# Fitting a Minibinder to a DUF5675 Protein

A phenylalanine on a β-strand marks the binding site on this target, a DUF5675 domain-containing protein from Flavobacteriaceae.

Target sequence: MRLGLYRGHFPQGTIGALYLFDEFLSFTIELPWRGNQRNISAIPDGIYALKLRYSKKFEWHLLVEGVSNRDLILFHPANDALKELEGCIAPVSSLVEVAKGYSSRKALEKILERLRPYFLEKKNVIIEFKSSHFEEIILKQKKTENNDS

Starting minibinder, 94 residues: DREDRLYARILVLNLKQFFRDRNIPANIRIRVRGDRFQFEFSFDAFEDEKELLRDLARFLEDYREEIRKAGSRSSRSFERLVDAFYDKVMERLR

That ring, target Phe27, meets the binder's first helix, while the second and third helices reach the target strand around Val96. All structures and binding changes here are predicted by a computational model, not observed. Each candidate mutates the baseline, the best binder so far. Residues belong to the binder unless marked as the target's.

## 1. R9K

Arg9, in the first helix, rests on target Ile138 and hydrogen-bonds to the backbone of target Ile138 and Asn147. With R9K, the binder likely ranks alongside the baseline. Lys9 instead touches target Leu139 and forms a salt bridge with target Glu135, apparently an even trade. The baseline stays.

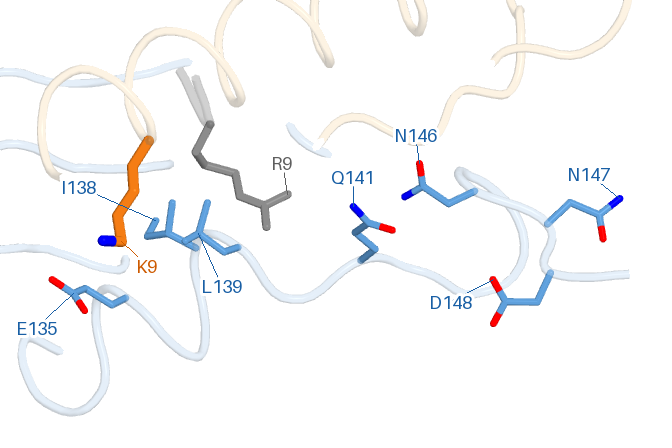
R9K, with the old side chain in gray, the new in orange, and target residues including Glu135, Ile138 and Leu139 in blue. Throughout, dashed lines are the polar contacts of just the one model drawn; the discussion ignores those that don't recur across predictions.

## 2. I10Q+L13F+F78D

In the first helix, Ile10 touches target Leu95 and Leu13 touches target Phe27. Phe78, in the third, meets target Val96. If we introduce I10Q+L13F+F78D, predicted binding is far looser, and the set is dropped. The model cannot place this binder reliably. Putting an amide and a charge against nonpolar side chains is a plausible cause, although the bulkier Phe13 may contribute.

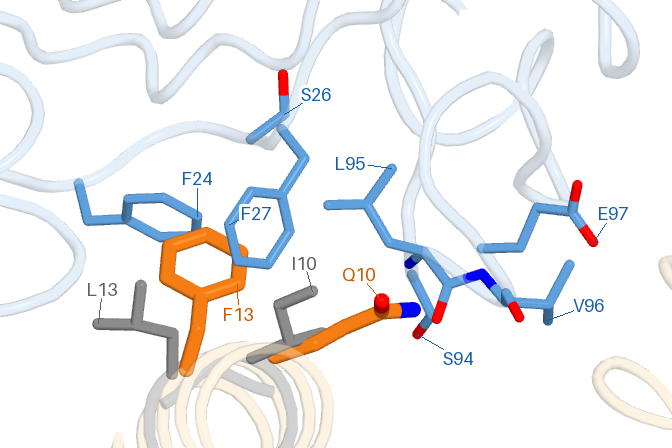
L13F and I10Q laid onto the earlier design's pose, near target Phe24, Phe27 and Leu95.

## 3. E66L+I67Y+S72N

Glu66 and Ile67, in the second helix, lie against target Tyr102 and Val96 respectively, while loop residue Ser72 grazes target Glu97. The predicted outcome for E66L+I67Y+S72N, compared with the baseline, is a loss. No dependable structure emerges to explain it, so crowding by Tyr67 is only a guess. The starting design remains.

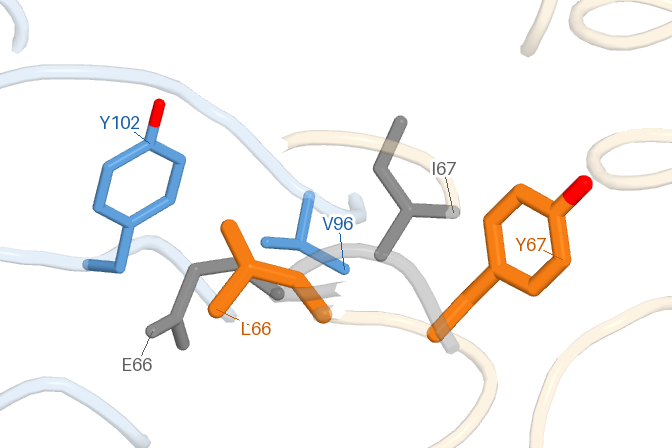
E66L and I67Y beside target Val96 and Tyr102.

## 4. I10V+A26S+F78L

Ile10 and Phe78 contact target Leu95 and Val96 respectively; Ala26, in the first strand, has no lasting target contact. Were the binder to take on I10V+A26S+F78L, the expected result would be a large improvement in binding. This becomes the baseline.

Val10 touches both target Phe27 and Leu95, Leu78 stays on target Val96, and Ser26 remains unengaged. The binder shifts, bringing Leu13 onto target Phe24 and adding hydrogen bonds from Tyr63 to target Ser94 and from Ser74 to target Glu97. Ala70 loses its backbone bond to target Lys100. Smaller nonpolar side chains may let the helices seat better, but no single mutation can be credited.

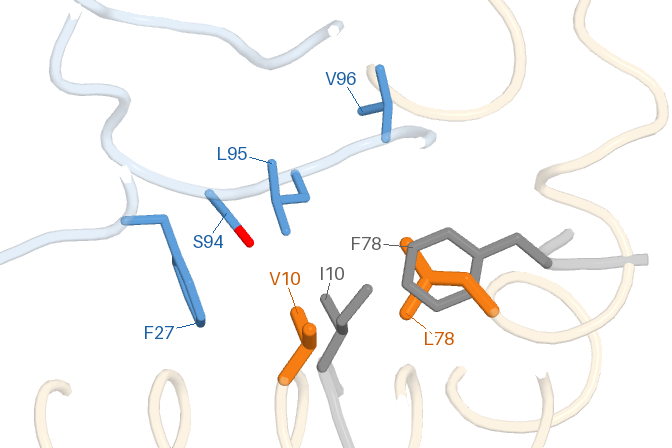
I10V and F78L with target Phe27, Ser94, Leu95 and Val96.

## 5. V10L+Q17G+E66D

Val10 sits on target Phe27 and Leu95. Further along that helix, Gln17 touches target Phe24 and hydrogen-bonds to the backbone of target Leu25, while Glu66 meets target Tyr102. With V10L+Q17G+E66D, the binder likely ranks below the baseline, which is retained.

In a shifted pose, Leu10 trades target Phe27 for target Glu97, and Gly17 only skims the surface. Asp66 gains a hydrogen bond to target Ser94, apparently too little compensation. Glycine may also destabilize the helix.

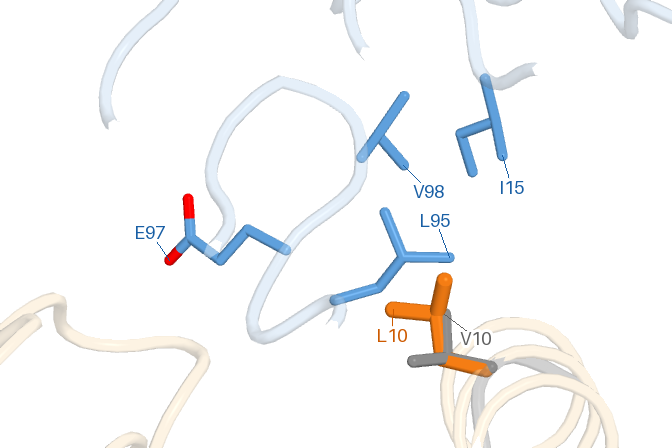
V10L near target Ile15, Leu95 and Glu97, with the old binder laid onto the new pose.

## 6. K16N

Lys16, in the first helix, has no consistent partner on the target. If we introduce K16N, the model shows tighter binding. Asn16 has no such partner either, so direct contacts do not explain the gain. The mutation joins the baseline.

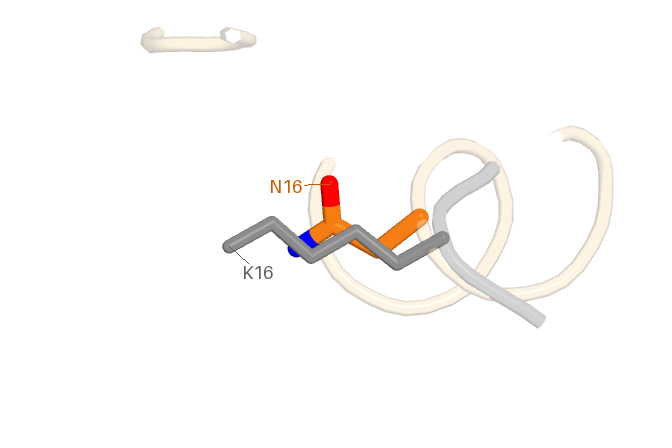
K16N, with no target residue close enough to be drawn.

## 7. R2P+R9Q

Arg2, at the start of the first helix, touches target Phe10, pairs with target Glu135 and hydrogen-bonds to the backbone of target His9. Arg9 holds target Ile138 through packing and a backbone hydrogen bond. The computed outcome for R2P+R9Q against the baseline is a wash, and neither is kept.

Pro2 disengages, Gln9 only brushes target Ile138, and the binder moves. New contacts, including Leu6 on target Phe134 and a salt bridge from Arg73 to target Asp80, may offset the losses.

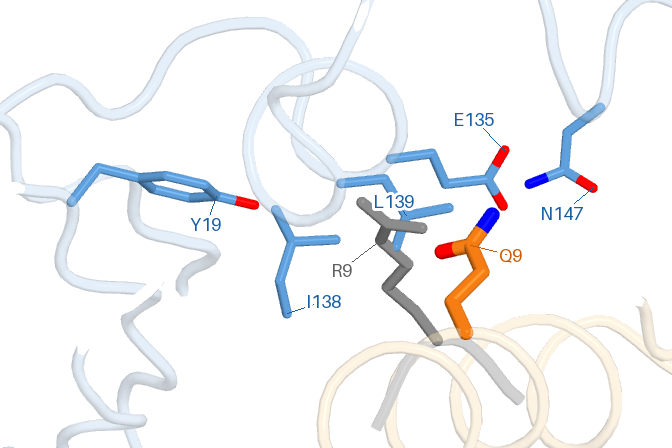
R9Q near target Glu135, Ile138 and Leu139.

## 8. E3Y+L13A+R31N

Glu3, in the first helix, hydrogen-bonds to target Gln12 and touches target Val98. Leu13 lies against target Phe24 and Phe27, and Arg31, in the first strand, touches target Gln141 and pairs with target Glu145. Were the binder to take on E3Y+L13A+R31N, the predicted result would be a large loss of binding, so the baseline stands.

Tyr3 keeps the old partners and adds target Phe10. Ala13 still reaches both rings but offers less surface, while Asn31 gives up the salt bridge. Either change could contribute.

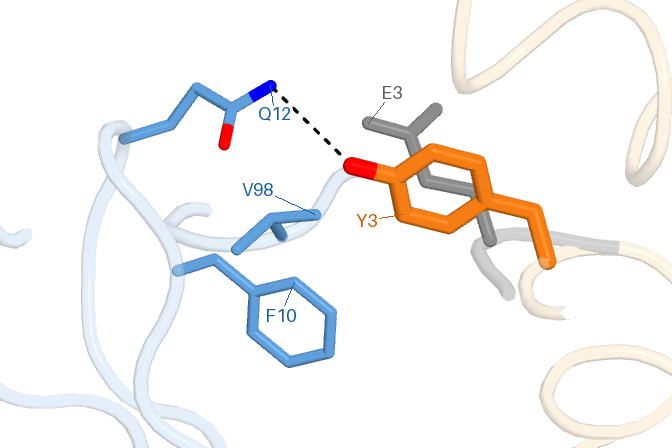
E3Y with target Phe10, Gln12 and Val98.

## 9. R2P+R9E

Arg2 still engages target His9, Phe10 and Glu135, and Arg9 target Ile138. With R2P+R9E, the binder likely ranks below the baseline and is set aside. Pro2 again disengages and the pose moves, though Glu9 rests on target Ile138. This candidate differs from candidate 7 only by glutamate in place of glutamine, suggesting that negative charge is unwelcome here, perhaps because target Glu135 is near.

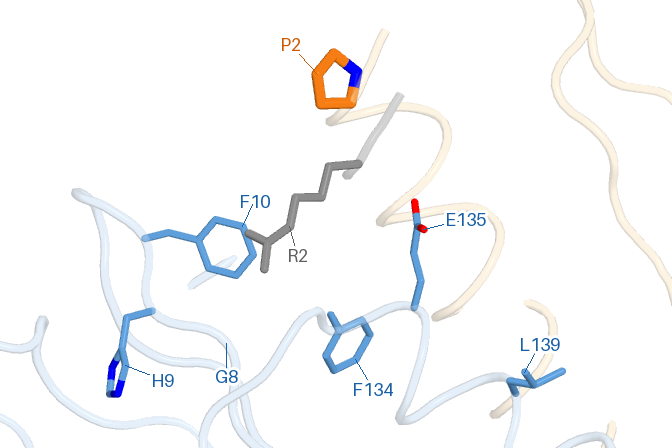
R2P near target His9, Phe10 and Glu135.

## 10. S72T

Ser72 now hydrogen-bonds from its loop to target Glu97. If we introduce S72T, predicted binding holds steady. Threonine preserves the hydroxyl and its bond, and its added packing against target Glu97 seems to count for little. Serine stays.

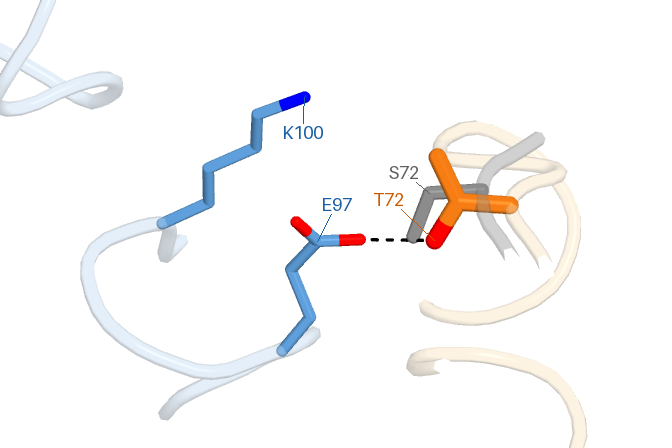
S72T beside target Glu97 and Lys100.

## 11. V10Q+L13Y+R20F

Val10 and Leu13 together cover target Phe24, Phe27 and Leu95, while Arg20, later in the helix, lightly meets target Glu23 and Phe24. The modelled outcome for V10Q+L13Y+R20F is a large loss relative to the baseline, which is unchanged. The binder's placement is uncertain. As in candidate 2, a polar residue at position 10 accompanies an aromatic at 13, and either may disrupt the nonpolar fit.

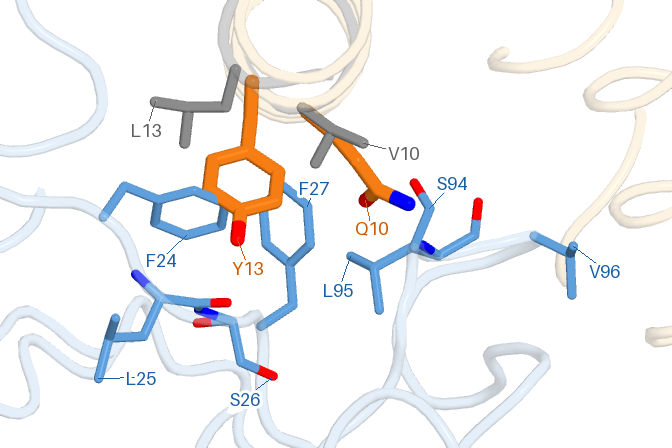
L13Y and V10Q laid onto the earlier design's pose, near target Phe24, Phe27 and Leu95.

## 12. R9Q+Y63W

Arg9 contacts target Ile138. Tyr63, in the second helix, lies against target Ser94 and Tyr102, hydrogen-bonding to that serine and to the backbone of target Leu95. Were the binder to take on R9Q+Y63W, the expected result would be improved binding. Both mutations enter the baseline.

Gln9 spreads over target Ile138, Leu139 and Lys140. Trp63 loses the bond to the serine but keeps the packing and backbone bond. Elsewhere, Tyr7 gains packing on target Val98, and Asn14 bonds to the backbone of target Ser93. The broader indole ring may cover the surface better, though its effect is not isolated.

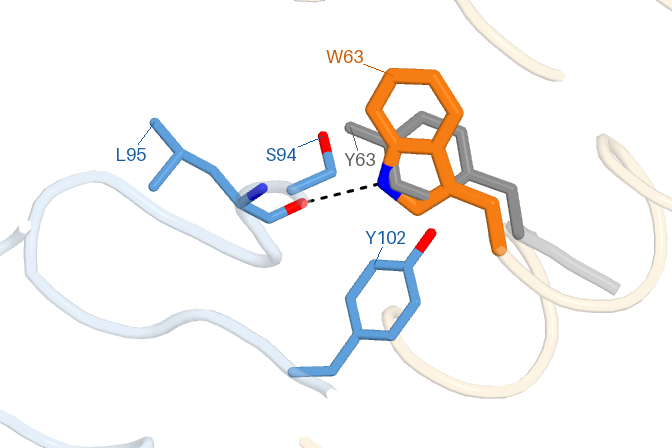
Y63W with target Ser94, Leu95 and Tyr102.

## 13. V10I+E40G+D62E

Val10 spans target Phe27 and Leu95. Neither Glu40, in the second strand, nor Asp62, in the second helix, has a persistent target contact. With V10I+E40G+D62E, the binder likely ranks far below the baseline and is discarded.

Ile10 misses target Phe27, Glu62 grazes target Tyr102, and a shift costs Arg2 and Glu3 contacts. This fits a preference for valine at position 10, but Gly40, though still unengaged, could weaken the binder's sheet.

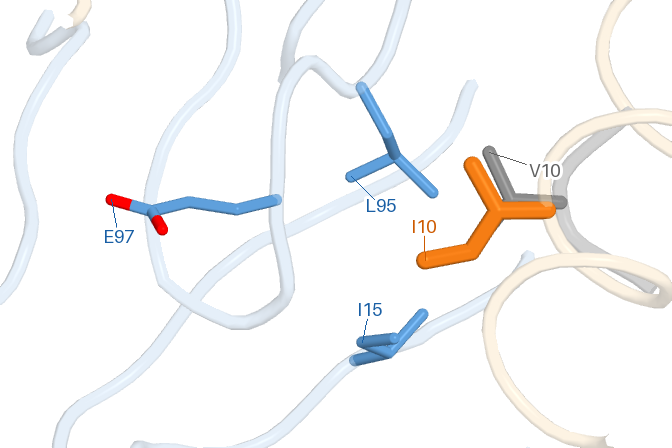
V10I near target Ile15, Leu95 and Glu97, with the old binder laid onto the new pose.

## 14. Y7Q+W63N

Tyr7, in the first helix, lies on target Glu97 and Val98 and hydrogen-bonds to the latter's backbone. Trp63 covers target Ser94 and Tyr102. If we introduce Y7Q+W63N, computed binding is far looser, so both rings stay.

Gln7 scarcely reaches target Glu97, and Asn63 keeps only the bond to the backbone of target Leu95. The binder shifts and Arg2 loses its partners. A hydrogen bond apparently cannot substitute for aromatic surface.

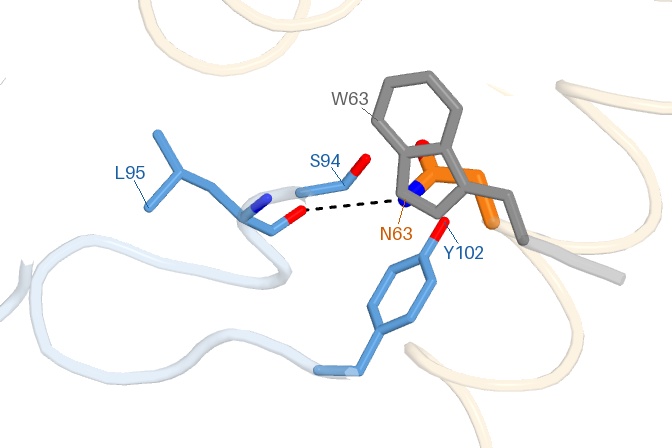
W63N with target Ser94, Leu95 and Tyr102.

## 15. R20I+I67V

Arg20 rests on target Glu23, and Ile67 on target Val96. Against the baseline, the predicted outcome for R20I+I67V is a large loss, and neither is adopted. Val67 keeps its partner, but Ile20 meets target Glu145 in an altered pose that breaks polar contacts of Arg2 and Glu3. Either original side chain may help keep the helices in position.

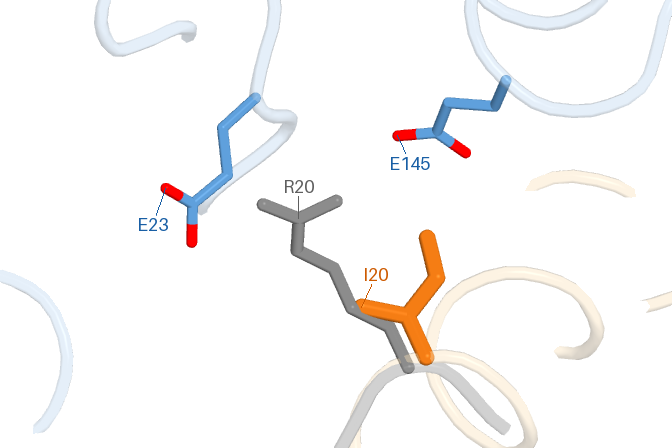
R20I with target Glu23 and Glu145.

## What the target wants from a binder

The best design is candidate 12, carrying R9Q+I10V+K16N+A26S+Y63W+F78L. It is predicted to bind far better than the start, and its interface is modelled with confidence.

Final sequence: DREDRLYAQVLVLNLNQFFRDRNIPSNIRIRVRGDRFQFEFSFDAFEDEKELLRDLARFLEDWREEIRKAGSRSSRSLERLVDAFYDKVMERLR

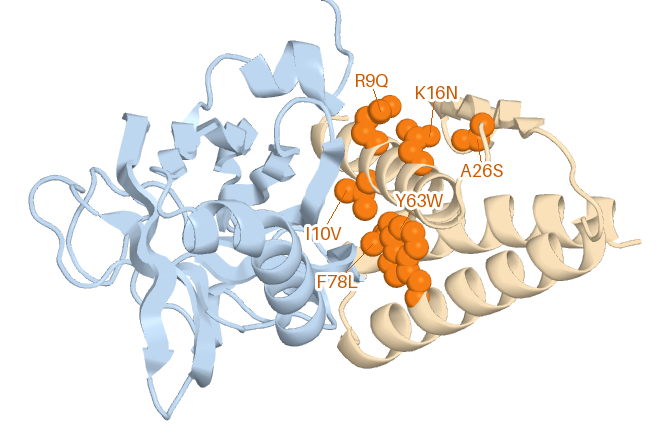
The final complex, with the target pale blue, the binder pale orange and side chains that differ from the start as orange spheres.

The predictions favor a first helix with a carefully sized nonpolar face: Leu6 against target Phe10, Ile15, Leu95 and Leu139, a compact valine at 10 against target Phe27 and Leu95, and leucine at 13 against target Phe24 and Phe27. They also favor aromatic rings at 7 and 63, and aliphatic Ile67 and Leu78 around target Val96.

Polar contacts surround this core. Asn14 and Gln17 bond to the target's backbone, while Arg2 and Asp21 pair with target Glu135 and Lys110 respectively. Position 9 accepts arginine, lysine or glutamine, position 72 accepts serine or threonine, and asparagine is preferred to lysine at 16 for reasons the contacts leave open.

The predictions argue against negative charge at 9 and, more tentatively because these mutations come in groups, against larger or polar residues at 10, alanine or aromatics at 13, aspartate at 78, and glycine at 17 or 40. The same caution applies to replacing Arg20 and Ile67, or trading the rings at 7 and 63 for small amides.